# Substitutions in an antibody Fv directed at a bacterial HPr domain-containing protein

The starting design was an antibody Fv modelled against a bacterial HPr domain-containing protein. All structures and binding effects described here were computed, not measured.

Target: MTRPARPRARGVVRQTLVIQNVSGLHARAAAKLVQLCEKYKSSIKLIRGRSSANAKSIMGVMMLEAARGARLTVVARGADASPCVRAIARLIDGKFGEAK

Starting design: VH: EVQLVESGGGLVQPGGSLRLSCAASGFTISNYWMNWVRQAPGKGLEWVGEISSGRTSYTTHYAESVKGRFTISRDDSKNSLYLQMNSLKTEDTAVYYCARERVEFESPTIMHIVMDPWGQGTTVTVSS VL: DIVMTQTPLSLSVTPGQPASISCKSSQSILLADGNYALNWVLQKPGQSPQRLIYEASNRYSGVPDRFSGSGSGTDFTLKISRVEAEDVGVYYCMQLYDLPTFGQGTKLEIK

Predicted structure:
Amino acid sequence: MTRPARPRARGVVRQTLVIQNVSGLHARAAAKLVQLCEKYKSSIKLIRGRSSANAKSIMGVMMLEAARGARLTVVARGADASPCVRAIARLIDGKFGEAK
Amino acid sequence: EVQLVESGGGLVQPGGSLRLSCAASGFTISNYWMNWVRQAPGKGLEWVGEISSGRTSYTTHYAESVKGRFTISRDDSKNSLYLQMNSLKTEDTAVYYCARERVEFESPTIMHIVMDPWGQGTTVTVSS
Amino acid sequence: DIVMTQTPLSLSVTPGQPASISCKSSQSILLADGNYALNWVLQKPGQSPQRLIYEASNRYSGVPDRFSGSGSGTDFTLKISRVEAEDVGVYYCMQLYDLPTFGQGTKLEIK
């Protein structure tokens, strides 16, 4: 069996995601993102253009001011980086559970 | 109501090909990661593979037992998921389910990953 | 891949009696908040799988309180305090920590 090497063996995973919900990364969505990230041991940086934030900091995340359509690069470092990024991707793709 | 309906199952000979479809209603699949899971007669559930959303480049992953033979694709404009099965073997005989994968919220602060809903399944029989 | 191993594979229970199903993961599925990425699903005869338990111990809405889940380390247990006829089916543990994988299933029958 030849499985592709997973990024967690190297400890760093990077993924670019696009904000899908109408309201963007506002207070409720930012809180959900922070809470989800706190389920993982990895350190997580969010990058939007020239700005970055610790994904486990509500103030940092909100200061990114990521509106719908914003490209957000997630960089996770740690043994659980792969499952962490997978979870973040699902949350963002599902619009933080918002109807629109 | 949120629903998944599989189709395209049938009888095929070993070495043959078959394409399964999964049509979603009550939600837009473009927002979700989608999975195929199969169940051989009298056996348990076996994960077949996943496909991410277009925003994550439709990245796919497969179980070792099907890698190189099966291809998952999706057409978000038709709200549909597909499983192309090539080089079929008798051990591929199963009921094939599609399933949605997502973050579910039990409260604003309690969330988890869930696989829900599941379709009703479509039967594939690979036999001489 | 994370291998999930269930025991027993088959269980016959007299109505009203308890049942216990074990599931073991080949590696840790522990999250940083202390919860486990372990779900239980039930497939009733002729039906598709339905959800029962998330994060090892939490019942989904509508699941009777006779169902309970627990776990520590890599060992997980689903218990039914008093088995009823409607509980017949195959129970699967499933991990959603990484790429999804299932246990082999435990068939529960009434005797």

Numbering runs sequentially along each chain, and residues without a chain label belong to the target.

The heavy chain lay across the target helix carrying Arg86, Arg90 and Asp93, meeting the arginines with heavy-chain Trp33, Glu50 and Glu101. Its CDR-H3 loop also reached Lys32 and Leu36 on a second helix. The light chain covered Lys39 at that helix's end, the adjoining loop residues Tyr40 and Lys41, and Pro83.

## Round 1: heavy-chain Glu101→Asp

Heavy-chain Glu101, in CDR-H3, formed salt bridges with Arg86 and Arg90 and rested against the latter. With Asp in its place, predicted binding was stronger than for the starting design, and this variant became the current lead.

Asp engaged only Arg90. Heavy-chain Glu50 gained a bridge to that arginine too, and heavy-chain Met111 gained a backbone hydrogen bond to Lys39. The shorter acid may have let its neighbours settle more favorably.

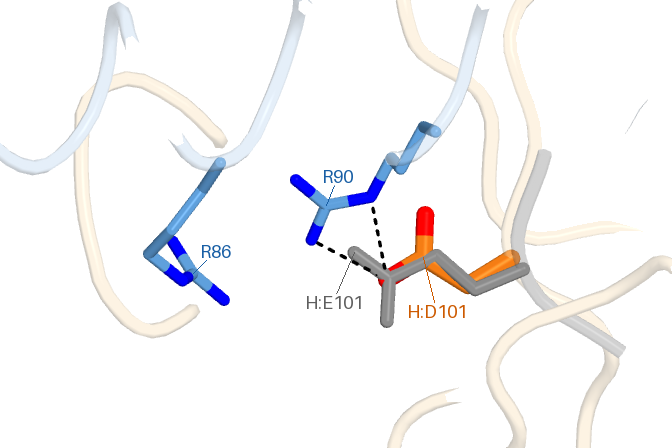
Heavy-chain Glu101→Asp beside Arg86 and Arg90, with the old side chain gray, the new one orange and target residues blue. Only one of the repeated predictions is pictured each time, with dashes for its possible hydrogen bonds; only those that persist from model to model count as bonds in the text.

## Round 2: heavy-chain Glu50→Asp

Heavy-chain Glu50, in CDR-H2, now bridged both Arg86 and Arg90. The substitution to Asp compromised predicted affinity and was dropped.

Asp lost both bridges and only grazed Arg90, although heavy-chain losses were accompanied by a new contact between light-chain Tyr97 and target Asp80. Glutamate's extra methylene was probably needed to reach the arginines.

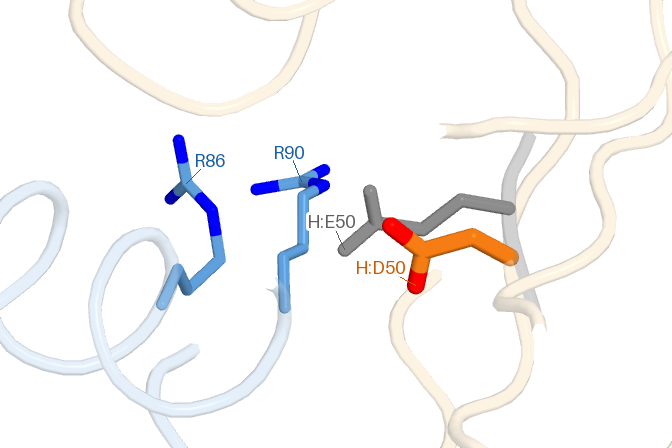
Heavy-chain Glu50→Asp with target Arg86 and Arg90.

## Round 3: heavy-chain Phe105→Trp

Heavy-chain Phe105, in CDR-H3, nestled against Lys32, Leu91, Phe96 and Gly97. The change to Trp seemed to hurt modelled binding badly, so the current lead stood.

Trp kept only Lys32 and Leu91, while heavy-chain Met111 lost its Lys32 contact and its hydrogen bond to Lys39. The larger ring may have fitted poorly and displaced the loop.

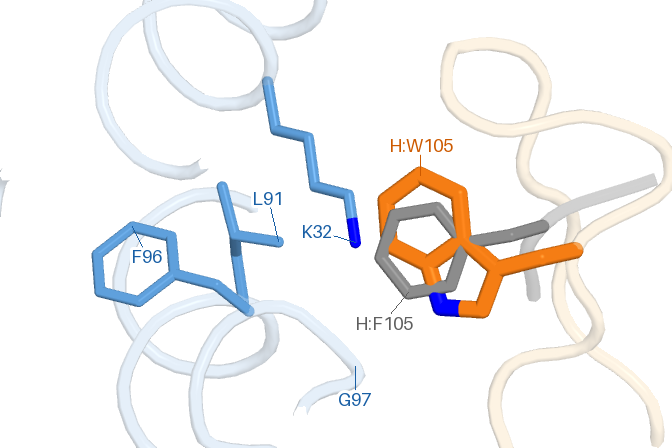
Heavy-chain Phe105→Trp with target Lys32, Leu91, Phe96 and Gly97.

## Round 4: heavy-chain Trp33→Phe

Heavy-chain Trp33, in CDR-H1, lay against Arg86, Ala89 and Arg90 and hydrogen-bonded to Asp93. With Phe in place, computed binding was stronger than for the current lead, and the substitution was carried forward.

Phe preserved the packing but, lacking the indole NH, lost the hydrogen bond. Heavy-chain Thr56 gained a hydrogen bond to the Thr2 backbone, and heavy-chain Arg55 lost one to Gln20. These exchanges did not clearly explain the gain.

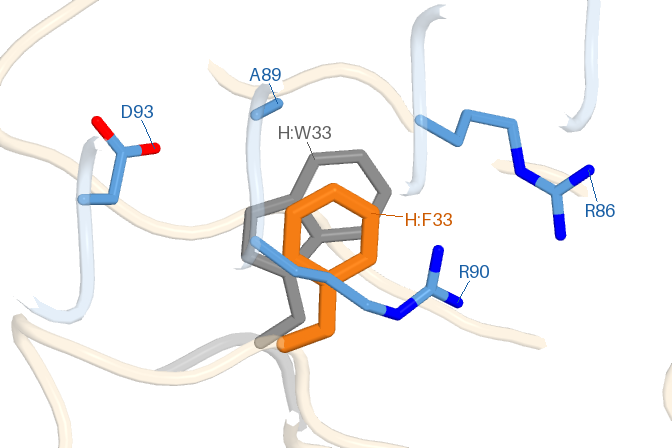
Heavy-chain Trp33→Phe with target Arg86, Ala89, Arg90 and Asp93.

## Round 5: heavy-chain Met111→Leu / light-chain Ala37→Ser

Heavy-chain Met111, in CDR-H3, touched Lys32 and Leu36 and made a backbone hydrogen bond to Lys39. Light-chain Ala37, in CDR-L1, had no persistent target contact. The paired substitutions boosted predicted affinity, and both were kept.

Leu retained the hydrogen bond and packed against Gln35, Leu36 and Lys39, while Ser stayed out of contact. Branched leucine may have suited this helix surface better, but neither substitution was tested alone.

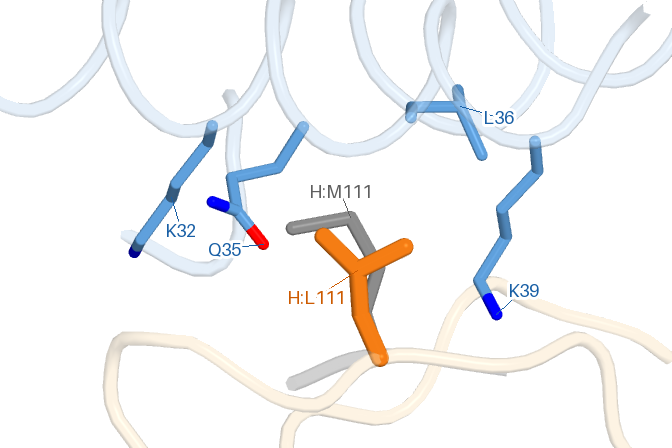
Heavy-chain Met111→Leu with target Lys32, Gln35, Leu36 and Lys39.

## Round 6: heavy-chain Phe33→Trp / Arg102→Tyr / Ile110→Lys

Heavy-chain Phe33 by now rested on Ala89 and Arg90, while heavy-chain Arg102 and Ile110, in CDR-H3, made no lasting target contact. The combined change seemed to help modelled binding, and this variant became the current lead.

The restored Trp regained Arg86 packing and the Asp93 hydrogen bond, Tyr brushed Arg90, and Lys found no steady partner. Heavy-chain Arg55 took over from heavy-chain Ser53 at Asp93, forming a salt bridge. The heavy-chain Gly54 backbone bonded to Gln20, and heavy-chain Glu50 lost its Arg90 bridge. Removing a positive charge near Arg90 may have contributed, but the effects could not be separated.

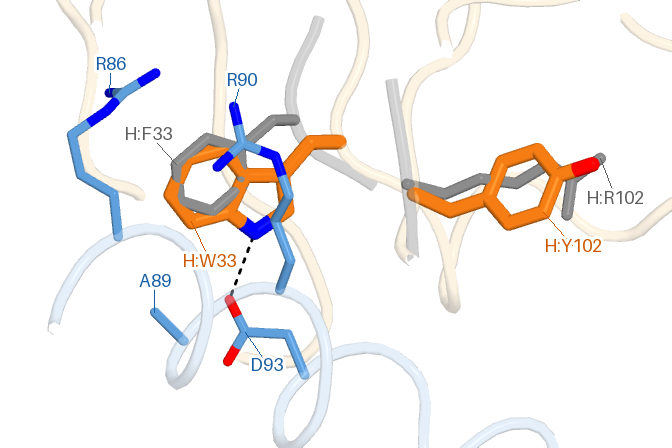
Heavy-chain Phe33→Trp / Arg102→Tyr with target Arg86, Ala89, Arg90 and Asp93.

## Round 7: light-chain Asp98→Tyr

Light-chain Asp98, in CDR-L3, touched Pro83 and formed a salt bridge with Arg86. With Tyr in place, predicted binding was about the same as for the current lead, which was retained.

Tyr lay against Ser82, Pro83 and Arg86 and made a backbone hydrogen bond to Arg86. These contacts plausibly offset the lost charge pair.

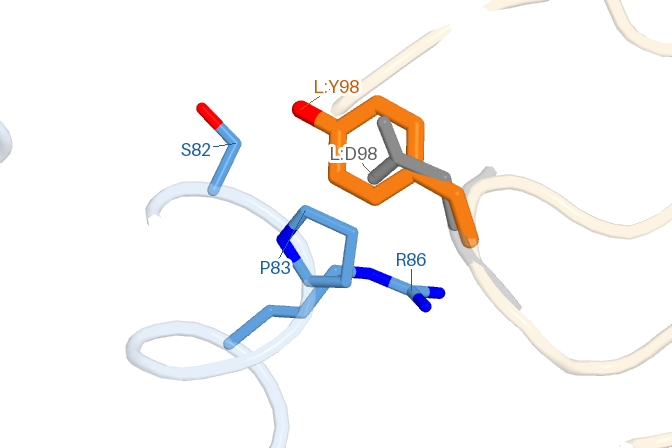
Light-chain Asp98→Tyr with target Ser82, Pro83 and Arg86.

## Round 8: heavy-chain Trp33→Phe / Ser53→Glu / Asp101→Glu

Heavy-chain Trp33 spanned the helix from Arg86 to Asp93, heavy-chain Ser53 in CDR-H2 skimmed Asp93, and heavy-chain Asp101 bridged Arg90. Together the substitutions severely compromised predicted affinity and were discarded.

The variant could not be placed reliably on the target, leaving no contacts to interpret. An acid at heavy-chain position 53 might have repelled Asp93, and the gain from round 1 might have been undone.

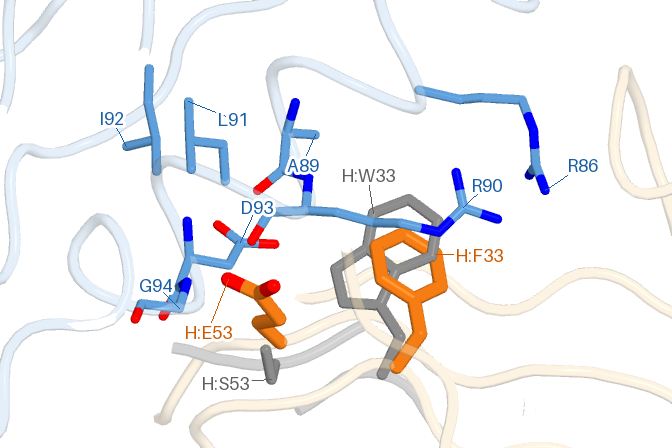
Heavy-chain Trp33→Phe / Ser53→Glu, laid onto the earlier design's pose, with target Arg86 and Ala89 through Gly94.

## Round 9: light-chain Asp33→Thr

Light-chain Asp33, in CDR-L1, met Lys39 through both packing and a salt bridge. The change to Thr seemed to do little to computed binding and was not adopted.

Thr kept the packing without the bridge, and heavy-chain Phe105 picked up contact with Phe96. The bridge may have been dispensable because light-chain Glu55 also paired with Lys39.

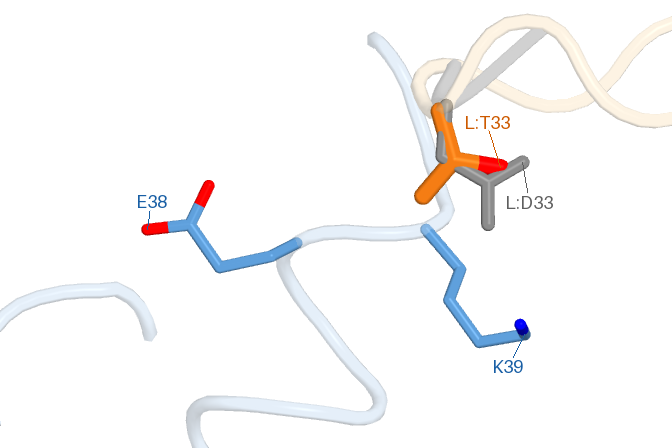
Light-chain Asp33→Thr with target Glu38 and Lys39.

## Round 10: heavy-chain Trp33→Met / light-chain Leu31→Met

Heavy-chain Trp33 contacted Arg86, Ala89, Arg90 and Asp93, while light-chain Leu31, in CDR-L1, leaned on Tyr40. With both methionines in place, predicted binding roughly matched that of the current lead, which stayed.

Heavy-chain Met33 touched only Arg90, whereas light-chain Met31 reached both Lys39 and Tyr40. The heavy chain gained backbone hydrogen bonds to Asp93 and Gly94 and a bridge to Arg90, but lost its Gln20 bond and Asp93 bridge. Light-chain Tyr97 left Pro83. Gains and losses apparently balanced.

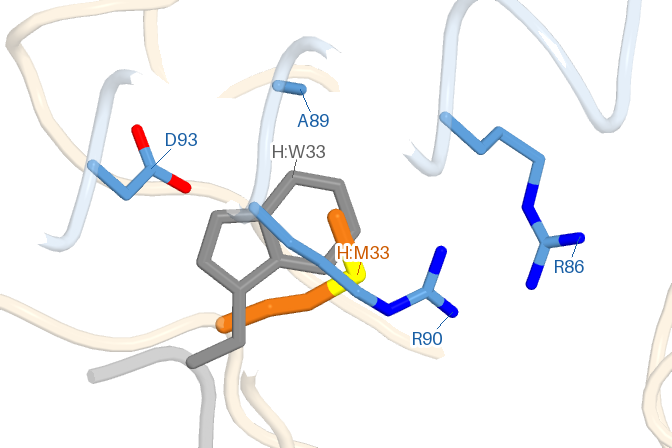
Heavy-chain Trp33→Met with target Arg86, Ala89, Arg90 and Asp93.

## Round 11: heavy-chain Gly54→Tyr

Heavy-chain Gly54, in CDR-H2, hydrogen-bonded to Gln20 through its backbone. The substitution to Tyr sharply compromised predicted affinity and was rejected.

Tyr also bonded to Gln20, but heavy-chain Arg55 lost its Asp93 bridge. Renewed contacts from heavy-chain Ser53 to Asp93 and heavy-chain Glu50 to Arg90 did not compensate. Glycine may have allowed a loop shape that a bulky residue could not adopt.

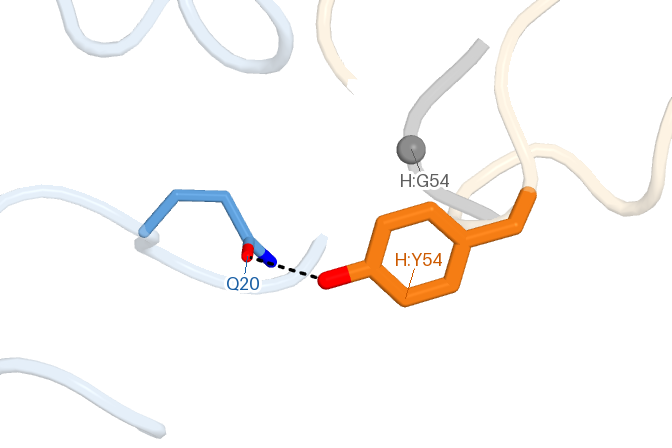
Heavy-chain Gly54→Tyr with target Gln20, the old binder laid onto the new pose.

## Round 12: heavy-chain Arg55→Lys

Heavy-chain Arg55, in CDR-H2, lay against Asp93 in a salt bridge. The change to Lys seemed to leave modelled binding much as it was, and Arg was retained.

Lys left Asp93 and sat near the similarly charged Arg68, and heavy-chain Gly54 lost its Gln20 bond. Light-chain Asp98 gained a backbone hydrogen bond to Arg86. The contacts did not fully explain this tolerance, which suggested that bridge loss alone had not caused the drop in round 11.

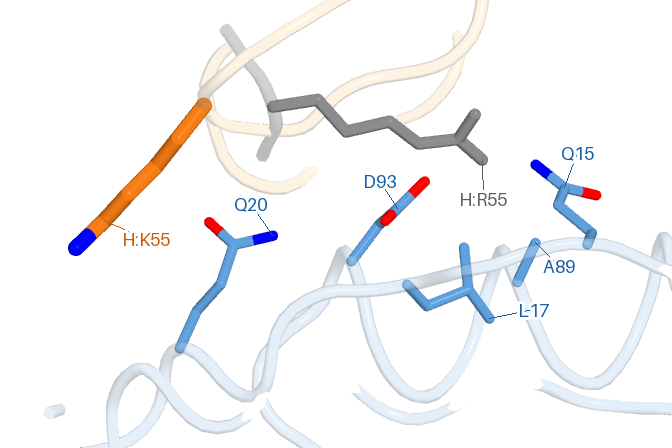
Heavy-chain Arg55→Lys with target Gln15, Leu17, Gln20, Ala89 and Asp93.

## Round 13: heavy-chain Ser53→Asn / light-chain Leu99→Asp

Heavy-chain Ser53 only just reached Asp93, and light-chain Leu99, in CDR-L3, rested on Arg86. With both substitutions in place, predicted binding was far weaker than for the current lead, and neither was kept.

Asn packed against Asp93 and bonded to its backbone, while the new Asp bridged Arg86. However, heavy-chain Gly54 and Arg55 lost their holds on Gln20 and Asp93. Either a disturbed CDR-H2 or the cost of stripping water from a new charge could have outweighed the added bonds.

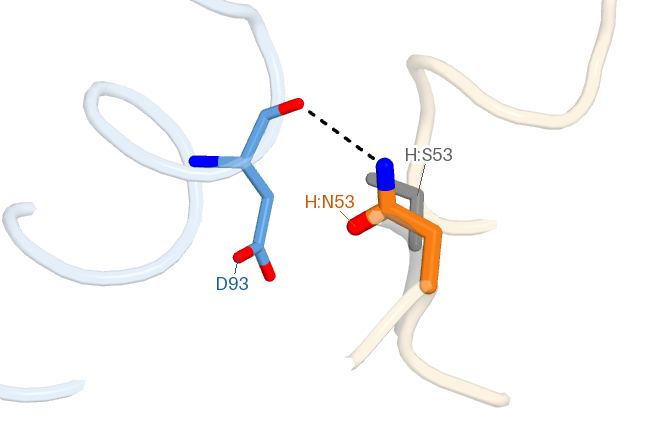
Heavy-chain Ser53→Asn with target Asp93.

## Round 14: heavy-chain Trp33→Phe / heavy-chain Thr109→Ser / light-chain Ala32→Gly

Heavy-chain Trp33 covered Arg86, Ala89 and Arg90 and bonded to Asp93, and heavy-chain Thr109, in CDR-H3, grazed Gln35. Light-chain Ala32, in CDR-L1, sat against Lys39, Tyr40 and Lys41, sharing a backbone-to-backbone hydrogen bond with Lys39. The substitutions compromised computed affinity and were dropped.

Phe touched only Ala89 and Arg90, Ser still grazed Gln35, and Gly kept the hydrogen bond but none of the packing. Losing alanine's methyl group was one plausible cost, though it was not isolated.

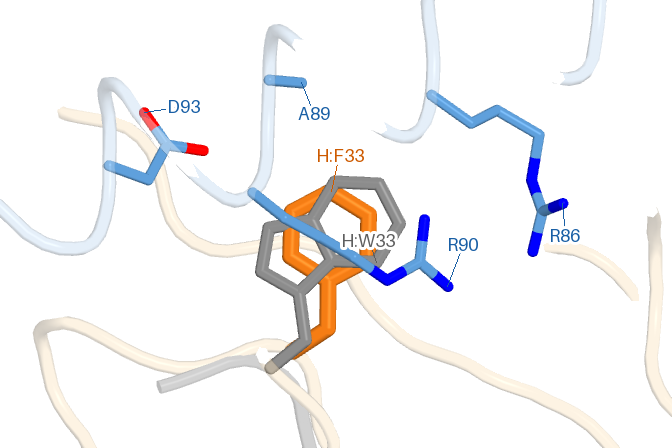
Heavy-chain Trp33→Phe with target Arg86, Ala89, Arg90 and Asp93.

## Round 15: heavy-chain Leu111→Tyr

Heavy-chain Leu111 fitted against Gln35, Leu36 and Lys39, its backbone bonded to Lys39. The change to Tyr seemed to hurt predicted binding, so Leu stayed.

Tyr added a hydrogen bond to the Leu36 backbone and lost only the Gln35 contact. Its long, flat ring probably matched the helix surface less well.

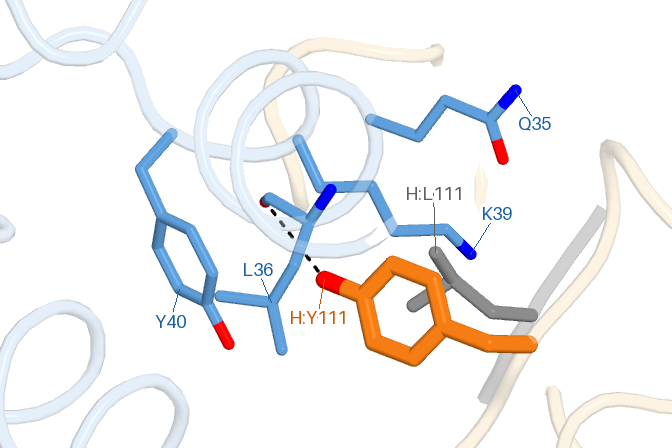
Heavy-chain Leu111→Tyr with target Gln35, Leu36, Lys39 and Tyr40.

## Round 16: heavy-chain Asp101→Pro / heavy-chain Phe105→Leu / light-chain Asp98→Phe

Heavy-chain Asp101 bridged Arg90, heavy-chain Phe105 touched Lys32 and Leu91, and light-chain Asp98 touched Pro83 and bridged Arg86. With all three replaced, computed binding was far weaker than for the current lead, which stood.

Pro still touched Arg90, Leu met Lys32 and Leu91, and Phe covered Ser82, Pro83 and Arg86. Both salt bridges vanished, however, as did the one from heavy-chain Arg55, and heavy-chain Ile113 left Arg90. Since round 7 had tolerated an aromatic at light-chain position 98, the CDR-H3 substitutions were the likelier cause.

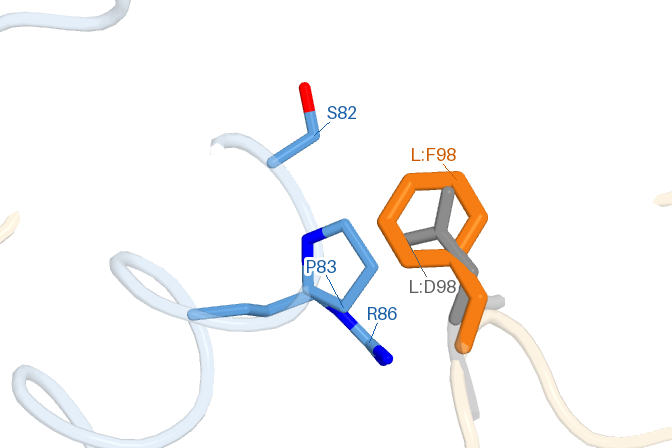
Light-chain Asp98→Phe with target Ser82, Pro83 and Arg86.

## Round 17: light-chain Leu99→Trp

Light-chain Leu99 lay alongside Arg86. The substitution to Trp compromised predicted affinity and was not kept.

Trp still touched Arg86. Heavy-chain Glu50 gained an Arg90 bridge and heavy-chain Ile113 reached Ala87, while light-chain Asp33 lost its packing against Lys39. The added bulk may have shifted the Fv, but the contacts offered no clear explanation.

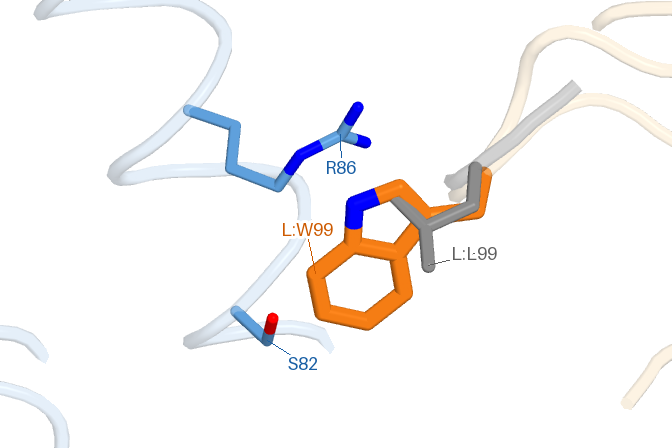
Light-chain Leu99→Trp with target Ser82 and Arg86.

## The final design

The best design came from round 6, with a confidently modelled interface and predicted binding far better than at the start. It carried heavy-chain Glu101→Asp / Arg102→Tyr / Ile110→Lys / Met111→Leu and light-chain Ala37→Ser, with heavy-chain Trp33 restored.

Final design: VH: EVQLVESGGGLVQPGGSLRLSCAASGFTISNYWMNWVRQAPGKGLEWVGEISSGRTSYTTHYAESVKGRFTISRDDSKNSLYLQMNSLKTEDTAVYYCARDYVEFESPTKLHIVMDPWGQGTTVTVSS VL: DIVMTQTPLSLSVTPGQPASISCKSSQSILLADGNYSLNWVLQKPGQSPQRLIYEASNRYSGVPDRFSGSGSGTDFTLKISRVEAEDVGVYYCMQLYDLPTFGQGTKLEIK

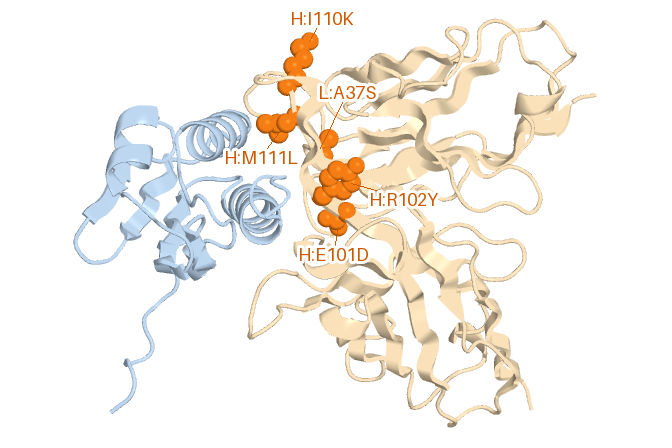
The whole final complex, with the target pale blue, the binder pale orange and side chains that differ from the start as orange spheres.

## What this target wants from a binder

The predictions favored acids of suitable reach at target Arg86 and Arg90: the longer Glu at heavy-chain position 50 and the shorter Asp at 101. Around these arginines, packing came from heavy-chain Trp33, Val103 and Ile113 and light-chain Leu99. Heavy-chain position 33 also accepted Phe or Met in some backgrounds.

Along the second helix and its adjoining loop, the predictions favored closely fitting nonpolar groups: heavy-chain Phe105 between Lys32 and Leu91, heavy-chain Leu111 against Leu36, and probably light-chain Ala32 beside Tyr40. Near Gln20 and Asp93, they favored keeping heavy-chain Gly54 and perhaps the small heavy-chain Ser53. Salt bridges from light-chain Asp33, light-chain Asp98 and heavy-chain Arg55 appeared individually replaceable.

The predictions argued against larger aromatics at heavy-chain positions 54, 105 and 111 or light-chain position 99, and against withdrawing the heavy chain's acids from the arginines. An added hydrogen bond or salt bridge did not reliably improve modelled binding when the surrounding fit changed with it.